# Side-chain substitutions in a nanobody against a DUF2922 protein

The target was a DUF2922 domain-containing protein from Eubacteriales, possibly a single domain of it. Its binding site combined a strand, a hydrophobic helix face and the loop following that helix.

Target sequence: MAQTLEMVFKTGQGRTYRITLDDPRLDLQPAEVKAFMDLVISVNPFDIEGGLVEIAEANIIDTEVQPLQLV

Starting nanobody (VHH) sequence: EVQLVESGGGLVQPGGSLTLSCAASGFISSRAYLAWYRQAPGKKRELVAGISHRGRPGYMDSVKGRFTISRDNAKNSVYLQMNSLRAEDTAVYYCAALTFIDEIRARLRMYWGQGTLVTVSS

This is the structural model for those sequences.
Amino acid sequence: MAQTLEMVFKTGQGRTYRITLDDPRLDLQPAEVKAFMDLVISVNPFDIEGGLVEIAEANIIDTEVQPLQLV
Amino acid sequence: EVQLVESGGGLVQPGGSLTLSCAASGFISSRAYLAWYRQAPGKKRELVAGISHRGRPGYMDSVKGRFTISRDNAKNSVYLQMNSLRAEDTAVYYCAALTFIDEIRARLRMYWGQGTLVTVSS
Repeated sequence: MAQTLEMVFKTGQGRTYRITLDDPRLDLQPAEVKAFMDLVISVNPFDIEGGLVEIAEANIIDTEVQPLQLV
Repeated sequence: EVQLVESGGGLVQPGGSLTLSCAASGFISSRAYLAWYRQAPGKKRELVAGISHRGRPGYMDSVKGRFTISRDNAKNSVYLQMNSLRAEDTAVYYCAALTFIDEIRARLRMYWGQGTLVTVSS
């Protein structure tokens, strides 16, 4: 099972911008994610038209693979 | 491979000043977002300040007006000027770099330094 932190922002052009981080800490708390996303908006480190202006959502994505036996 | 090495920590009296430095080695994009985190004894690591590749800074509220983050892209370095230090600023300070591992899918990875200790005591 692999985990990915997905962070979705609203842009100043009325669109969304999504970034992901692989293998987040297992004890990551929502408040820590919000603080990081707020700082990302404050510094706006990506060259996105209109910039990042607002948090839209954040998710932990769990991926589970069930192998199929092909013989 | 990216390595981050912090320096400049030490013992300082309340009201004093310190400058932390972090040098990155290996390949790091000039577009990396650079940050300082800290971890006080018995507490979780917390974000202190970050800076974009264009030099736009951001700060947690408790350090605004006292700390200044800056970067030198030619040297792959980030700095934290800490003024008006308080006992509550005592922590191990970590440099962090957030860089793209896949720009098309906007996948990022965070790299960490080993930390430098700052002690503020009377």

Residues are numbered sequentially along each chain, without an antibody numbering scheme. Initially, the binder's CDR3 loop lay along the target's strand around Thr20, while CDR1 and CDR2 met the region from Phe36 to Asp47. All structures and effects on binding here are a prediction model's presumably reasonable guesses, and none was measured. Each design was built from and compared with the best so far, called the reference.

## Design 1: R54N

In the binder's CDR2, Arg54 formed a salt bridge with the target's Asp47. Asparagine was expected to leave affinity about the same, so the start remained the reference. Asn54 made no lasting contact, which suggested that the bridge contributed little, as is common for charge pairs exposed to water.

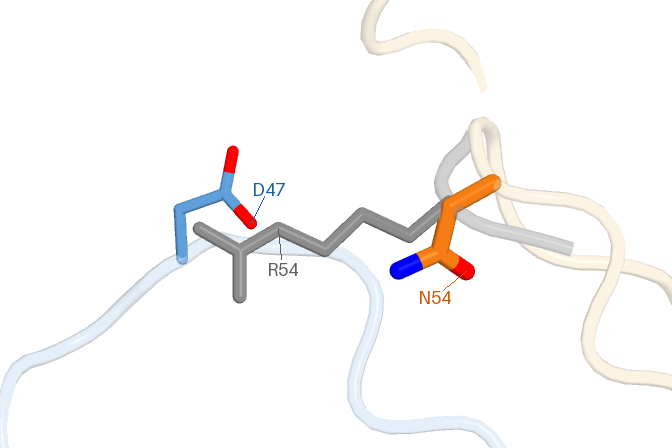
R54N beside Asp47, with the old side chain in gray, the new one in orange and the target in blue. Each close-up shows one of several predicted models, with close polar atoms joined by dashes; some don't hold up in repeat predictions, and the text doesn't count them.

## Design 2: A106N

Ala106 in CDR3 rested against the target's Ile19 and shared a backbone hydrogen bond with Thr20. The substitution was expected to enhance affinity greatly, and this design became the reference. Asn106 kept both contacts, reached the target's Tyr17 and hydrogen-bonded to the backbone of Arg18. It probably fastened CDR3 more securely along the strand.

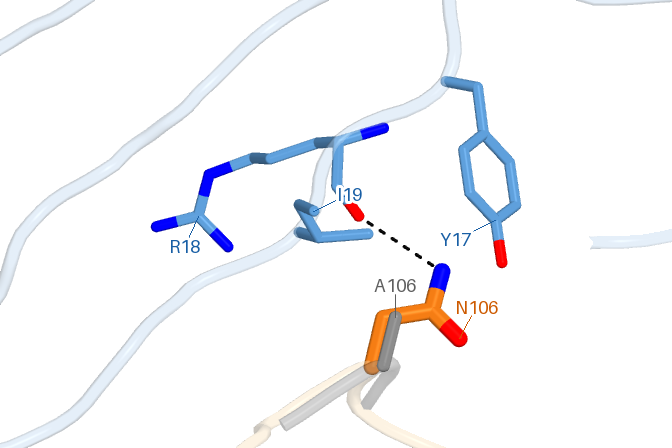
A106N with the target's Tyr17, Arg18 and Ile19.

## Design 3: N106Y

Tyrosine replaced the binder's Asn106, which touched the target's strand from Tyr17 to Thr20. A large reduction in affinity was expected, and asparagine stayed. The complex could not be modelled reliably, so any explanation was tentative, but tyrosine may have been unable to reproduce the bond to the Arg18 backbone.

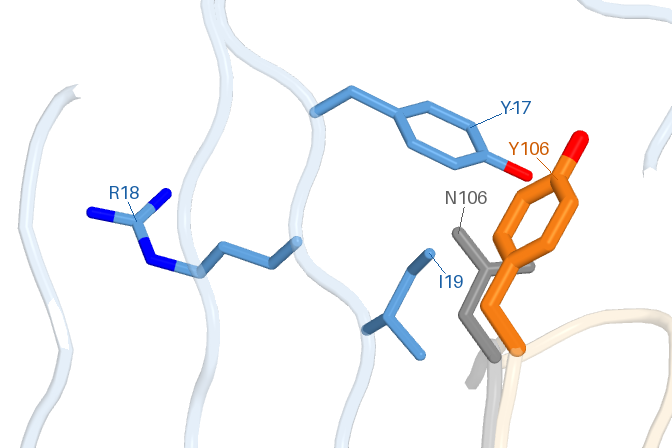
N106Y with the target's Tyr17, Arg18 and Ile19.

## Design 4: I51D

Ile51 in CDR2 only grazed the target's Val43. Aspartate was expected to reduce affinity sharply and was discarded. No dependable binding arrangement emerged. This isoleucine usually points into a nanobody's core, so a charge there may have disturbed the support for CDR2.

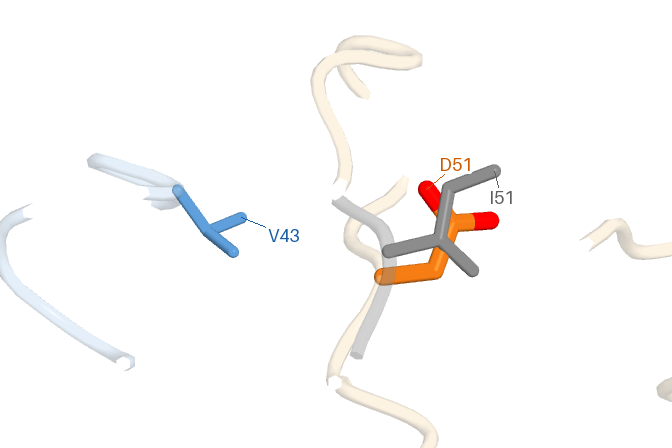
I51D near the target's Val43.

## Design 5: S52L

The neighbouring CDR2 residue, Ser52, sat against the target's Pro45. With leucine, expected affinity was much reduced, and serine was retained. The binder's placement became uncertain, perhaps because the larger side chain had too little room beside the target's loop.

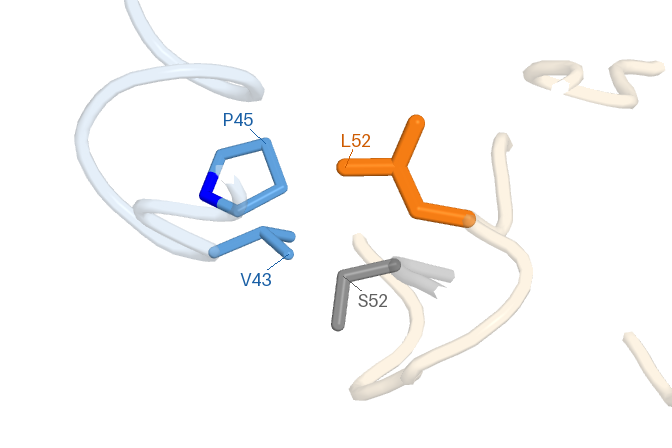
S52L with the target's Val43 and Pro45.

## Design 6: R109V

In the reference, Arg109 of CDR3 formed a salt bridge with the target's Asp22. Valine was expected to reduce affinity and was not kept. Val109 merely brushed the target's Leu21, apparently too little to compensate for the lost charge pair.

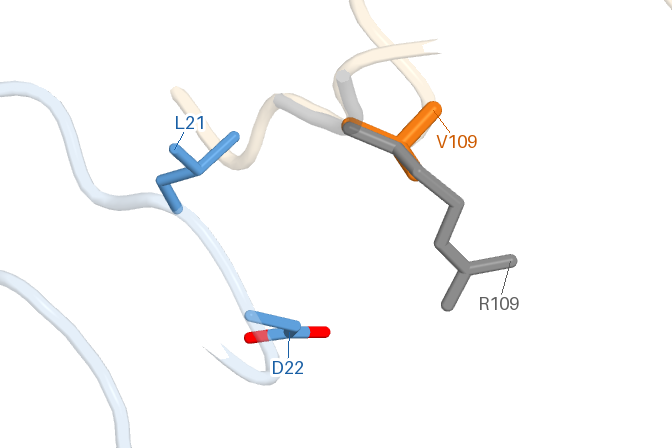
R109V with the target's Leu21 and Asp22.

## Design 7: S29D

Ser29 in CDR1 had no persistent contact with the target. Aspartate was expected to enhance affinity, making S29D+A106N the reference. Asp29 made no stable contact either, so the interface did not explain the gain. An effect on loop shape or overall charge was possible.

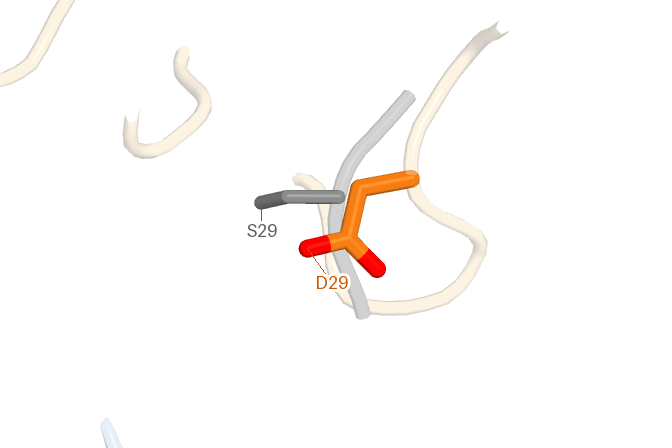
S29D, with no target residue near enough to be drawn.

## Design 8: Y33I

Tyr33 in CDR1 lay against the target's Val40, Val43 and Pro45. Isoleucine left expected affinity essentially unchanged, and the reference stood. Ile33 covered the same residues, suggesting that an aliphatic side chain could serve this nonpolar patch as well as a ring.

Elsewhere, the binder's Arg31 and Leu47 gained packing against the target's Phe46 and Phe36, respectively. The binder's Lys44 also formed a salt bridge with the target's Asp27, while His53 of CDR2 lost its hydrogen bond to the target's Asp47. These shifts may have offset one another.

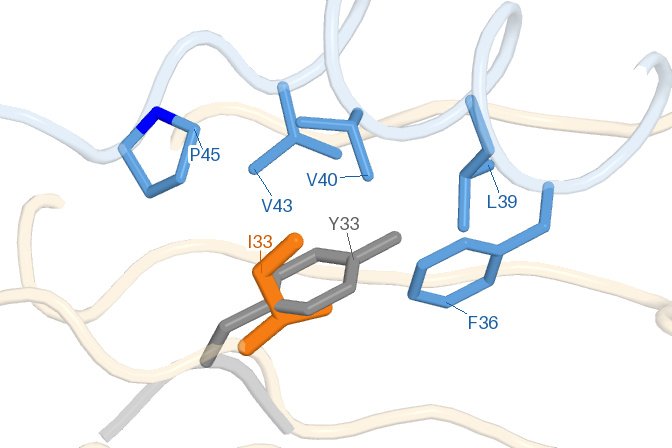
Y33I with the target's Phe36, Leu39, Val40, Val43 and Pro45.

## Design 9: S52N

The binder's Ser52, next to the target's Pro45, was changed to another polar residue, asparagine. This was expected to reduce affinity, so serine stayed.

Asn52 packed against the target's Val43 and Pro45 and hydrogen-bonded to the backbones of Val43 and Asn44. The binder's Tyr33 also reached the target's Phe46, and Arg56 of CDR2 bonded to the target's Ser42 backbone. These added contacts did not account for the loss, although crowding or the cost of burying an amide might have outweighed them.

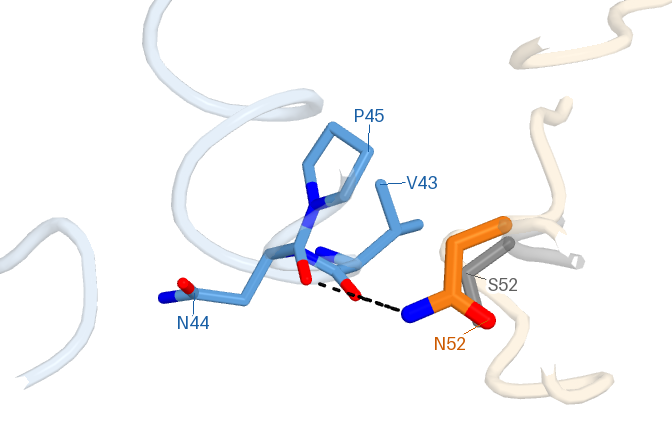
S52N with the target's Val43, Asn44 and Pro45.

## Design 10: S52I

Isoleucine took the place of the binder's Ser52, which contacted the target's Pro45. Affinity was expected to be greatly reduced, and the substitution was dropped. As with leucine, there was no trustworthy model of the complex. Polar and nonpolar replacements had both fared worse than serine, pointing to size as the likely problem.

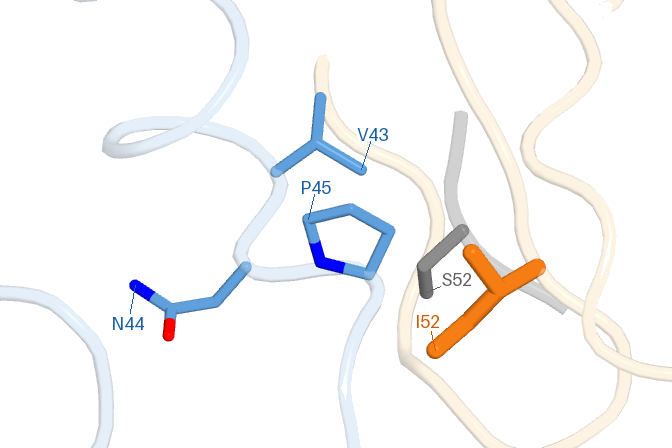
S52I with the target's Val43, Asn44 and Pro45.

## Design 11: N106V

The binder's Asn106, whose side chain bonded to the target's Arg18 backbone, became valine. The change was expected to reduce affinity substantially and was not carried forward. Val106 preserved the packing against the target's Tyr17 and Ile19 and the backbone bond with Thr20, but lacked the bond to Arg18. That missing bond was a plausible cause, though the binder's Tyr33 also lost touch with the target's Val40.

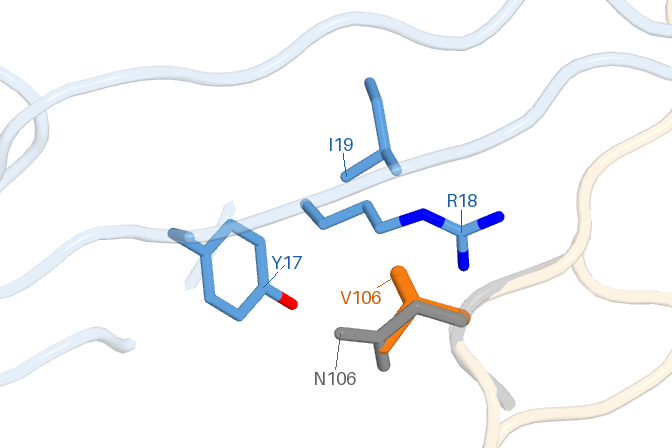
N106V with the target's Tyr17, Arg18 and Ile19.

## Design 12: G58T

Gly58 in CDR2 made only glancing contact with the target's Leu39, Ser42 and Val43. Threonine brought a large expected reduction in affinity, so glycine remained.

Thr58 pressed against the target's Val43, while the binder's Tyr33, Ser52 and His53 lost their respective contacts with Val40, Pro45 and Asp47. Adding a side chain where there had been none probably nudged CDR1 and CDR2 out of position.

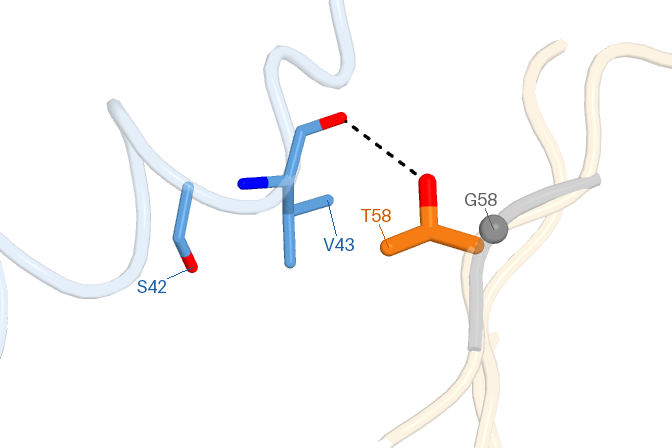
G58T with the target's Ser42 and Val43, the old binder superimposed on the new pose.

## Design 13: L108V

Leu108 in CDR3 packed against the target's Ile19 and Phe46 and shared a backbone hydrogen bond with Thr20. Valine was expected to enhance affinity, and S29D+A106N+L108V became the reference.

Val108 kept the backbone bond and the Ile19 contact but exchanged Phe46 for the target's Leu21. The binder's Leu98 now reached Phe46, and its Phe100 reached Ile19. Valine is shorter and favors strand conformations, so it may have let CDR3 settle more closely. The gain came even though the binder's Arg45 approached a like charge, the target's Arg25.

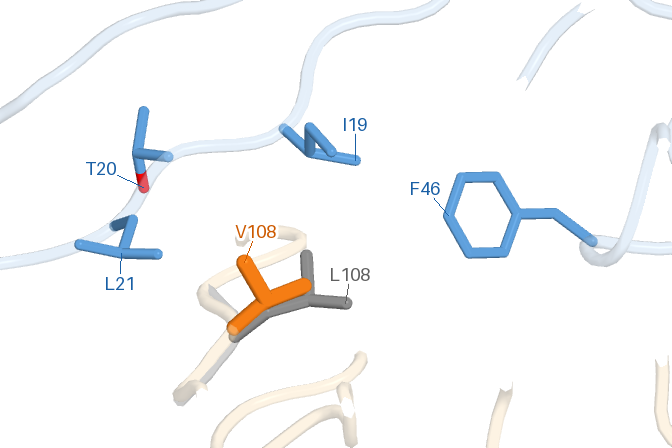
L108V with the target's Ile19, Thr20, Leu21 and Phe46.

## Design 14: S52N

In the updated reference, the binder's Ser52 still touched the target's Pro45, and asparagine was tried again. Here it was expected to reduce affinity severely, and serine was kept. Asn52 packed against the target's Val43 and Pro45 and bonded to the Val43 backbone, this time without the bond to Asn44. The binder's Arg56 again bonded to the target's Ser42 backbone, and the close approach of like charges disappeared. These seemingly helpful changes left the loss unexplained, though crowding remained plausible.

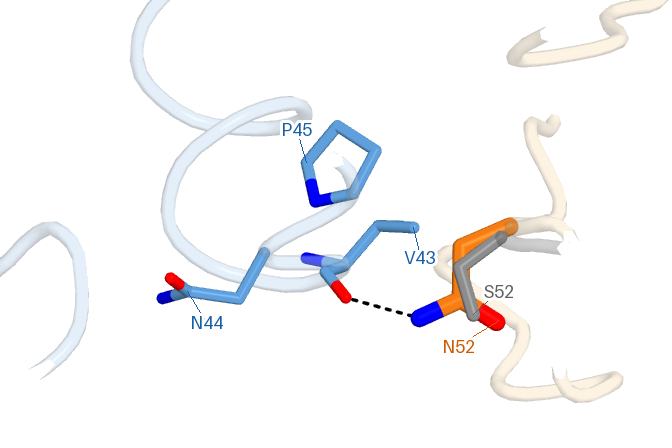
S52N beside the target's Val43, Asn44 and Pro45.

## Design 15: L98Y

Leu98 in CDR3 lay against the target's Phe36 and Phe46. Tyrosine was expected to reduce affinity markedly, leaving the reference unchanged. The binder could not be placed with confidence. A rigid ring tipped with a hydroxyl may have been too large or too polar for this hydrophobic spot.

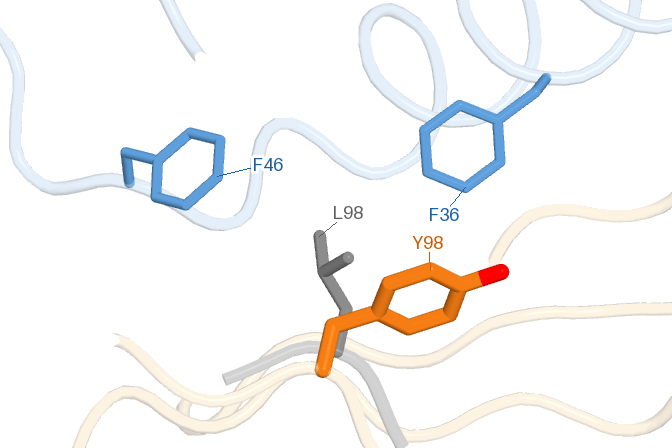
L98Y with the target's Phe36 and Phe46.

## Design 16: N106F

Phenylalanine replaced the binder's Asn106, which packed and hydrogen-bonded along the target's strand. Reduced affinity was expected, so asparagine was retained. Phe106 kept the contacts with the target's Tyr17, Ile19 and Thr20 but lost the bond to Arg18. That bond plausibly explained why asparagine outranked every alternative, although the contacts did not show why phenylalanine cost less than valine or tyrosine.

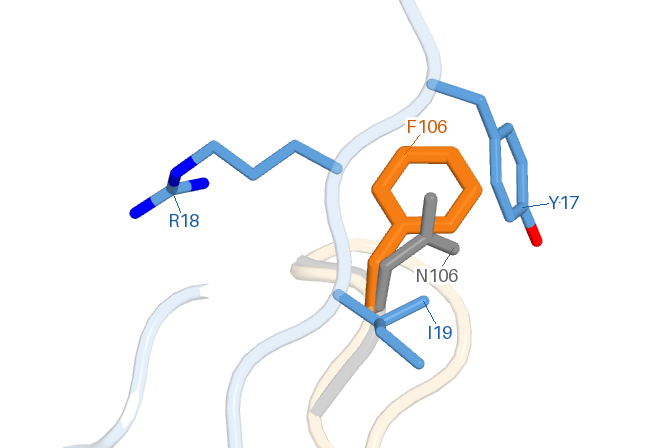
N106F with the target's Tyr17, Arg18 and Ile19.

## The resulting nanobody

The best design was S29D+A106N+L108V, a combination expected to enhance affinity greatly over the start.

Final sequence: EVQLVESGGGLVQPGGSLTLSCAASGFIDSRAYLAWYRQAPGKKRELVAGISHRGRPGYMDSVKGRFTISRDNAKNSVYLQMNSLRAEDTAVYYCAALTFIDEIRNRVRMYWGQGTLVTVSS

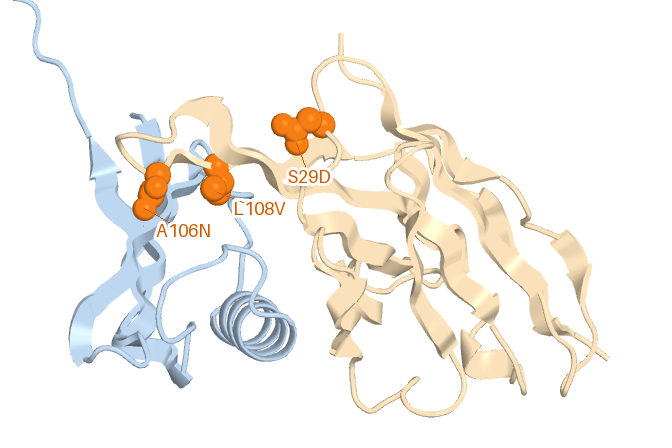
The whole final complex, with the target in pale blue, the binder in pale orange and the side chains that differ from the start as orange spheres.

## What this target wants from a binder

The predictions favored a CDR3 paired with the target's strand through backbone bonds from binder positions 106 and 108 to Thr20. Asparagine suited 106, where it also bonded to the target's Arg18 backbone, and compact valine suited 108. Alongside them, the binder's hydrophobic Leu98 and Phe100 covered the target's Ile19, Phe36 and Phe46. Arginine was preferred to valine at binder position 109, and aspartate to serine at 29, the latter for unclear reasons.

Against the target's helix and loop, the predictions favored small residues at binder positions 52 and 58 and a nonpolar surface at 33, from either tyrosine or isoleucine. The salt bridge from position 54 appeared dispensable. They argued against enlarging the binder's Ser52 or Gly58, putting aspartate at 51 or tyrosine at 98, and giving up the amide at 106.